# Minibinder mutations against a DarT domain-containing protein

Target, a DarT domain-containing protein from an unclassified Clostridium: MKGLYHYTSTFHLPQILSCDYLKLTRGILDDYAVWFTTSITPSGNGLEGSVVDKGEIRFVMKDILAIKWKDYRKKFTKGKDRILREKWADALEVNQKPGTWWLTTDFVTLDNVQAIENIRTGIKIDFPAPIDEILDKLI

Starting minibinder: GRSERFRRLREQYRRQQEAFDDFFNAGYERLEASGNEEKLRFFLRLRDFFDENFFNGSPPEFSAVMRLVNELLDEVR

In silico complex, binder last:
């Protein structure tokens, strides 16, 4: 059973906790997904050079239904807009570790989260916990 | 406290966003002048994607956007 992580920033953490879900990301061709990785580090997941530092916070997921990027990519690059979708998928993978990427197209509520960790400090909090306690310890 | 820290971060990110707006506006002018509608349309999708995801916790596909924008600009020289 592979462990899935969702990486984000301290900037976004309060909104995620307030909303009680991980937001579907609208893709460049109106495809929506929530992204995960099996990597214990944020490197190789398209997070380097981000305007917002998404290598700060790690959500440790419970067992969730998700699909591998390489399987999603086969479907994503078929049919309409195939050439553009292939260019985008290729650009995403440059200098990355796409073998660790997983995603889902379904809503992911936080009852699917086992723990939340600040990677920079090493502080980890089992979830659920009071929101103010999470913010005080991880930000 | 936390609200003051987040206020300073939002101001910092707003200034960064203004610099990226200048970059994308210059790219728009070059691609519009090229007359290549297909490349302009793809550029606009990349710009819209970047703007929508700048602050909202989306995966940072930033390097992919910049790579593809620069490729488009090189192709219309």
């Amino acid at each position: 059973m592979k462990g899935l992580y969702h990486y984000t920033s301290t900037f976004h953490l309060p909104q995620i906790l307030s909303c009680d879900y991980l937001k579907l990301t609208r893709g460049i061709l109106d495809d929506y997904a929530v992204w995960f990785t099996t990597s214990i580090t944020p490197s190789g997941n398209g997070l380097e050079g981000s305007v917002v530092d998404k290598g700060e916070i790690r959500f440790v997921m419970k067992d969730i239904l998700a699909i591998k990027w390489k399987d999603y990519r086969k479907k994503f690059t078929k049919g309409k807009d195939r050439i553009l979708r292939e260019k985008w998928a290729d650009a995403l993978e440059v200098n990355q570790k796409p073998g660790t990427w997983w995603l889902t197209t379904d809503f992911v509520t936080l009852d699917n989260v086992q723990a939340i960790e600040n990677i920079r400090t090493g502080i980890k909090i089992d979830f659920p916990a009071p929101i103010d306690e999470i913010l005080d310890k991880l930000i | 406290g936390r609200s003051e820290r987040f206020r300073r971060l939002r101001e910092q990110y707003r200034r960064q966003q203004e610099a990226f707006d200048d970059f994308f506006n210059a790219g728009y002018e070059r691609l519009e002048a090229s007359g290549n509608e297909e490349k302009l349309r793809f550029f606009l999708r990349l710009r819209d994607f970047f703007d929508e995801n700048f602050f909202n916790g989306s995966p940072p596909e930033f390097s992919a956007v910049m790579r593809l924008v620069n490729e488009l600009l090189d192709e219309v020289r």

All structures were predicted, and effects on binding were judged by scoring the modelled interfaces, not by experiment.

## Design 1: N56M/F62I

With N56M/F62I, predicted binding was weaker than in the starting design, which remained the parent. At the end of binder helix 2, methionine only grazed target H12 and K23, as asparagine had. In helix 3, F62 had rested on target V51, whereas I62 lay against S50. Trading a nonpolar partner for a polar one may have contributed.

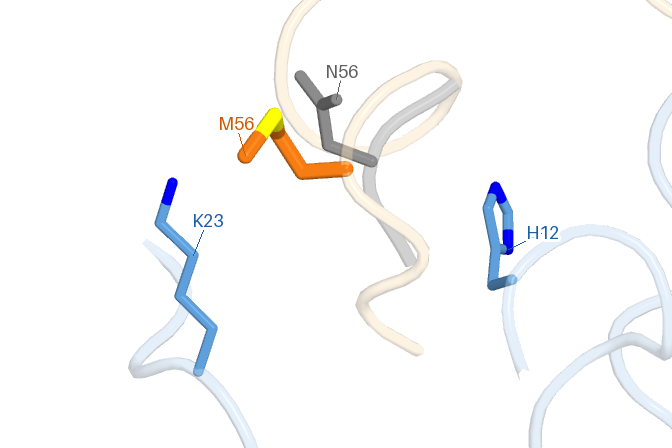
N56M beside target H12 and K23, with the old side chain in gray, the new one in orange and target residues in blue. Dashes in these pictures mark polar contacts in a single prediction; the text follows the consensus of the predictions, so the two can differ.

## Design 2: Q16E/R45I

Q16E/R45I was superior by the score and became the parent. In helix 1, Q16 had hardly reached target V51, but E16 packed against S50 and V51 and hydrogen-bonded to S50 and the V51 backbone. In helix 2, I45 gave up arginine's hydrogen bond to the target I28 backbone while still packing on I28 and L29, a patch that plausibly suits a nonpolar side chain. Either mutation could have supplied the gain.

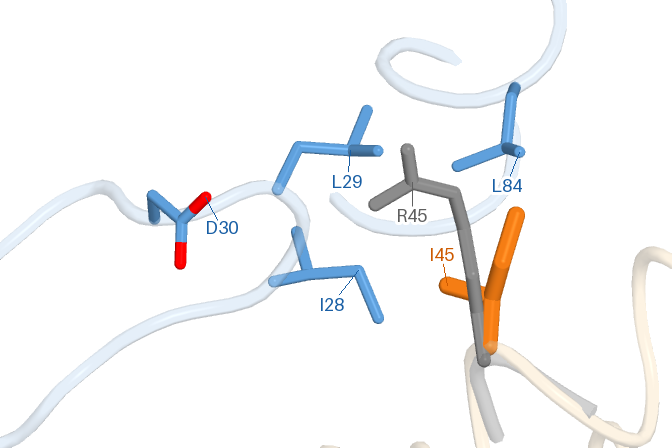
R45I with target I28, L29, D30 and L84.

## Design 3: D48S/V65Y

Predicted binding became far weaker with D48S/V65Y, and the parent was kept. D48 in helix 2 had been at the edge of target R26, and V65 in helix 3 had packed against target W88. The mutant could not be placed reliably, so any cause is conjecture: tyrosine may have been too bulky, or a negative charge near R26 may have mattered.

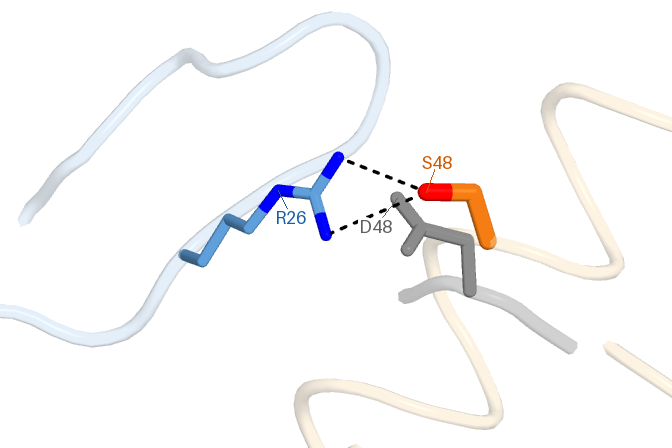
D48S beside target R26.

## Design 4: F6L/A64F

F6L/A64F was far inferior by the score and was dropped. F6 in helix 1 had covered target P14 and I139, while A64 in helix 3 had nestled against target W88, A91 and L92. No trustworthy binding mode emerged. A phenyl ring might not fit where a methyl group had sat, though the smaller residue at position 6 could share the blame.

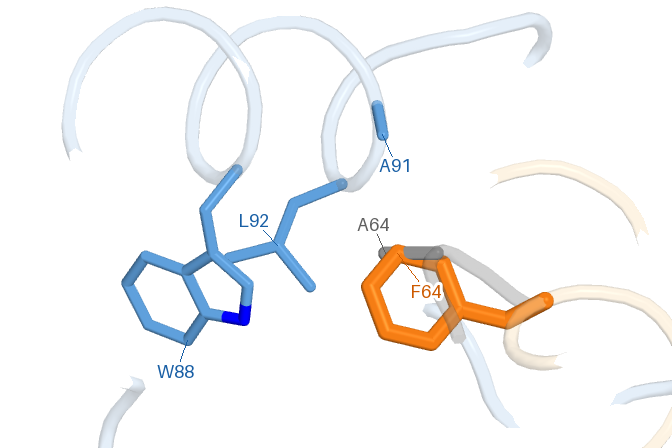
A64F with target W88, A91 and L92.

## Design 5: F42W/F62N

The F42W/F62N design had weaker predicted binding, leaving the parent in place. In helix 2, W42 kept phenylalanine's contacts with target L84 and K87 and added I83. F62 had packed on target L47 in this parent, but polar N62 only brushed E48. Binder R41 also came near the like-charged target K80, and binder F6 lost target P14. These changes may have outweighed the larger ring's reach.

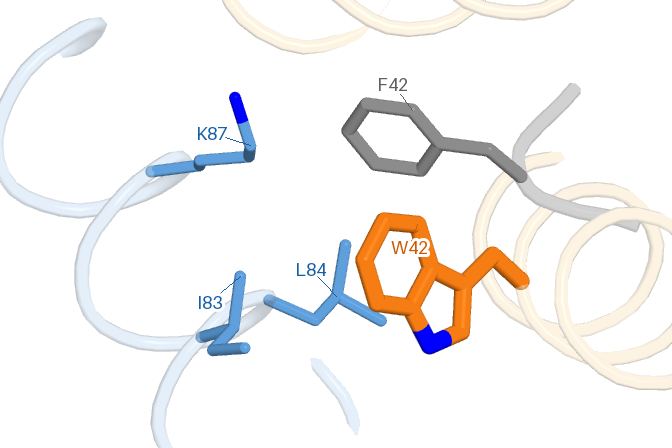
F42W with target I83, L84 and K87.

## Design 6: Y13L/N56E

Y13L/N56E strengthened predicted binding and was carried forward. In helix 1, leucine retained tyrosine's packing on target F11, V51 and V52, suggesting that this nonpolar site did not need a phenol. N56 had made backbone hydrogen bonds to target T25 and K54; E56 instead lay against target K23, where a negative charge could be welcome. Binder R2 and F6 also picked up target I139 and T10, respectively.

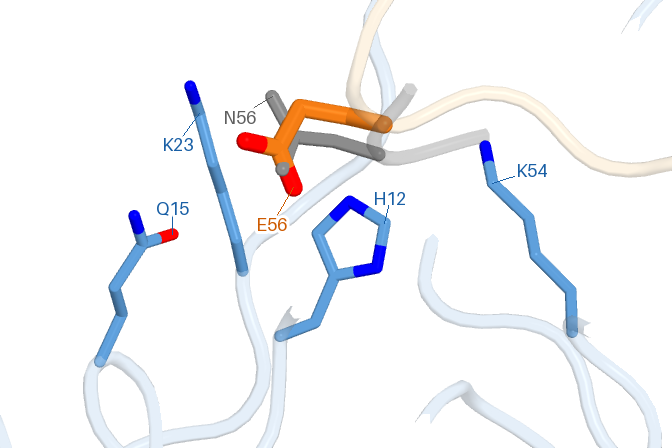
N56E with target H12, Q15, K23 and K54.

## Design 7: L46S/E61Q

By the score, L46S/E61Q was far inferior to the parent and was discarded. L46 in helix 2 and E61 in helix 3 had both pressed on target W88. S46 made no lasting contact, and Q61 kept only target L92. Binder F49 also lost target I28, and binder R2 lost its salt bridge to target D136. Uncovering the large, hydrophobic W88 ring from both helices was a likely cost.

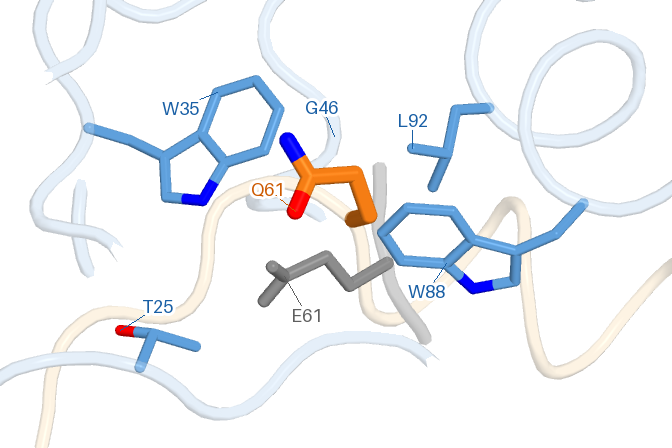
E61Q with target T25, W35, G46, W88 and L92.

## Design 8: E16M/F49L

Predicted binding was essentially unchanged by E16M/F49L, so the parent stayed. M16 packed on target V51 in place of glutamate's contact with S50 and hydrogen bond to the V51 backbone. In helix 2, L49 touched the same target residues as F49: R26, G27, I28 and W88. Leucine seemed able to stand in for the ring, although opposing effects could have cancelled.

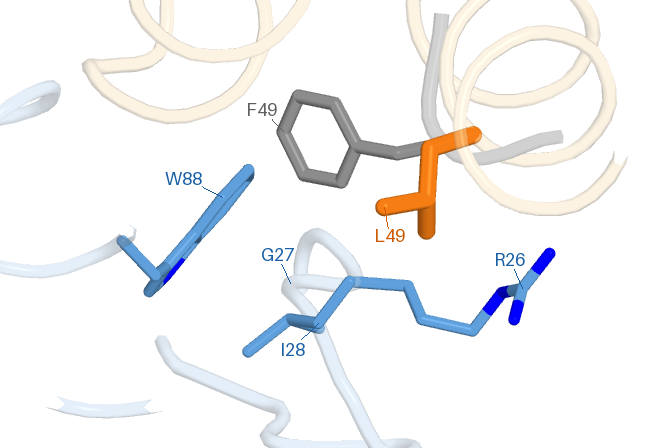
F49L with target R26, G27, I28 and W88.

## Design 9: F20S/F62T

F20S/F62T was inferior by the score and was not kept. Neither F20 in helix 1 nor F62 had steadily touched the target in this parent, and neither replacement did. The distant salt bridge from binder R2 to target D136 disappeared, but the local contacts did not explain the result. The phenylalanines may have supported the binder's own fold.

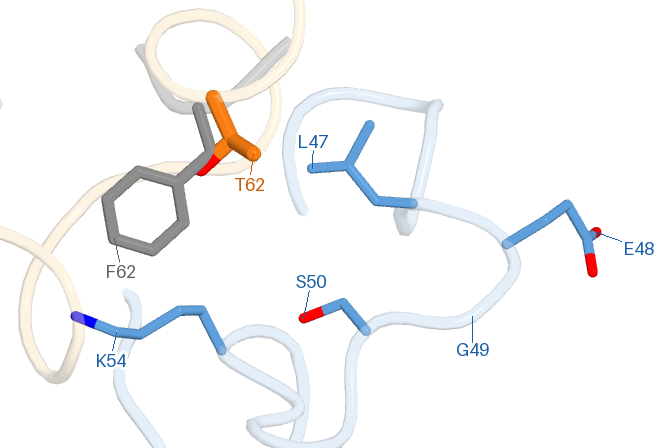
F62T with target L47, E48, G49, S50 and K54.

## Design 10: L9N/R41Y

L9N/R41Y weakened predicted binding, and the parent was retained. In helix 1, L9 had packed on target F11, whereas N9 shifted to V51; binder F6 also lost target T10 and F11. In helix 2, R41 had formed a salt bridge with target D81, but uncharged Y41 merely skimmed D81 and L84. Both the lost hydrophobic cover and the lost charge pair were plausible causes.

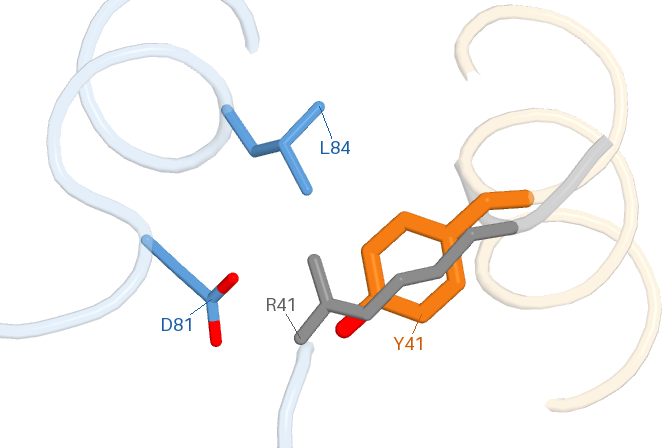
R41Y with target D81 and L84.

## Design 11: I45M/E61S

The score rated I45M/E61S inferior, so it went no further. M45 preserved isoleucine's packing on target I28 and L29 and extended to L84. S61 still met target W88 but lost L92, and binder G57 lost a backbone hydrogen bond to target K54. As in design 7, a replacement for E61 covered only part of the W88/L92 surface, which may explain the decline.

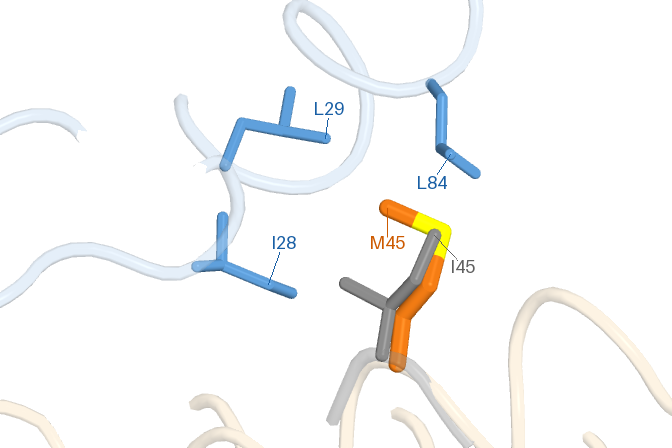
I45M with target I28, L29 and L84.

## Design 12: F6L/E56Q

Predicted binding was weaker for F6L/E56Q, which was set aside. F6 had spanned target T10, F11 and I139, but leucine reached only I139. E56 had packed on target K23, while neutral Q56 only grazed H12, K23 and T25. New hydrogen bonds from binder E16 to target S50 apparently did not compensate for the smaller hydrophobe, the missing charge, or both.

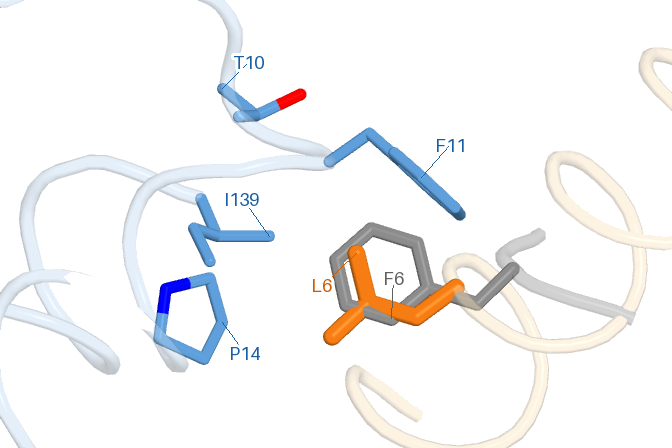
F6L with target T10, F11, P14 and I139.

## Design 13: G1S/P59G

G1S/P59G proved superior by the score and replaced the parent. The binder's first residue had no stable target contact before or after. At the start of helix 3, P59 had packed on target G46 and L47, whereas G59 only lightly touched G44, N45 and G46. The contacts did not account for the gain, though glycine may have let the backbone settle more easily against this target loop.

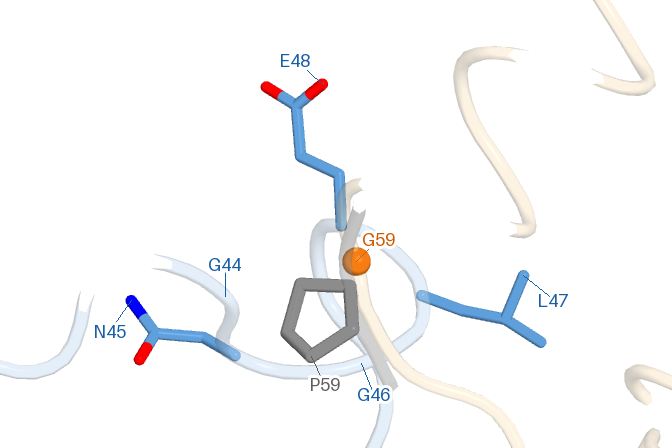
P59G with target G44, N45, G46, L47 and E48.

## Design 14: F6S/R67S

With F6S/R67S, predicted binding was far weaker, and the parent stood. F6 had lain across target T10, F11, P14 and I139, and R67 in helix 3 had rested on target V94. Neither serine held a steady contact, presumably because both were too short and polar for these largely nonpolar surfaces. Both F6L designs had also fallen behind, consistent with a preference for the ring.

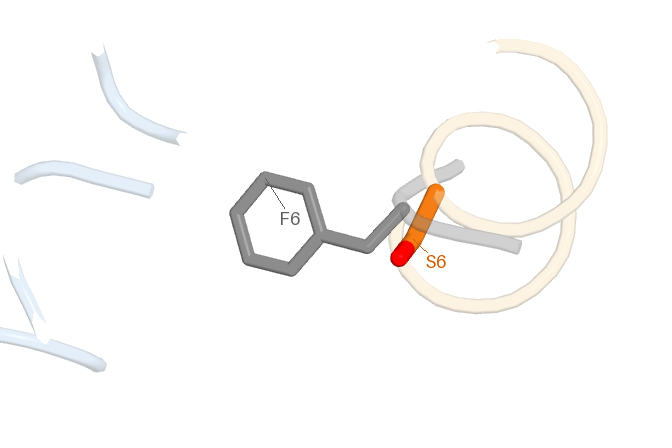
F6S, with the old binder laid onto the new pose and no target residue close enough to be drawn.

## Design 15: G57M/P60A

G57M/P60A gave stronger predicted binding and became the parent. In the loop before helix 3, G57 had skimmed target G46 and K54, and M57 was similarly peripheral to S50, V51 and K54. P60 had packed on target Q96 and W101; A60 packed on G46 and Q96 and formed a backbone-to-backbone hydrogen bond with G46. Unlike proline, alanine has an amide hydrogen to donate, which may have helped. Binder D48 also gained a salt bridge to target R26.

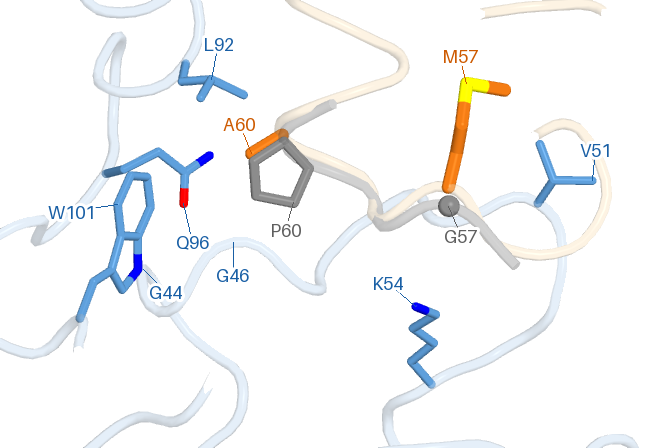
P60A and G57M with target G44, G46, V51, K54, L92, Q96 and W101.

## Design 16: I45Q/N53M

I45Q/N53M was level with the parent by the score and was not adopted. Q45 kept isoleucine's contact with target L29 but lost I28. In helix 2, N53 had been marginal to target T25 and R26, whereas M53 packed on R26. That gain may have offset the loss, or position 45 may simply tolerate a polar residue.

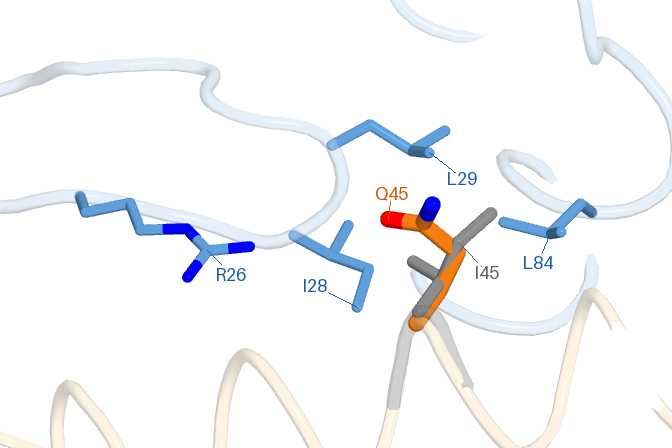
I45Q with target R26, I28, L29 and L84.

## Final design and target preferences

Design 15 was the best overall, carrying G1S/Y13L/Q16E/R45I/N56E/G57M/P59G/P60A. It was far superior to the start by the score, and its interface was predicted with confidence.

Final sequence: SRSERFRRLREQLRREQEAFDDFFNAGYERLEASGNEEKLRFFLILRDFFDENFFEMSGAEFSAVMRLVNELLDEVR

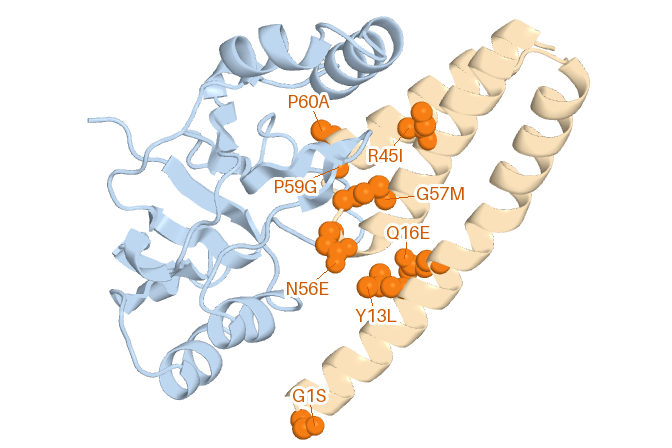
The final complex, with the target in pale blue, the binder in pale orange and side chains that differ from the start as orange spheres.

Mutations came in pairs, so individual preferences remain inferences. The predictions favored hydrophobic cover on two target patches. Around target W88, A91 and L92, this came from binder L46, F49 (or leucine), small A64, compact V65 and L68, helped by the long side chain of E61. Around target F11, P14, V52 and I139, it came from aromatic F6 and F55 and nonpolar L9 and L13. Binder I45 covered target I28 and L29, although that position seemed less demanding.

The favored design also paired charges: binder R2 with target D136, R41 with target D81, D48 with target R26, and E56 with target K23. At binder positions 59 and 60, the predictions preferred small residues to proline, with backbone hydrogen bonds to target G46.

The predictions disfavored designs with bulky rings at binder positions 64 or 65, short polar residues at 6, 9, 46 or 67, or neutral replacements for R41, D48, E56 or E61. They also favored keeping F62, even when it showed no steady target contact.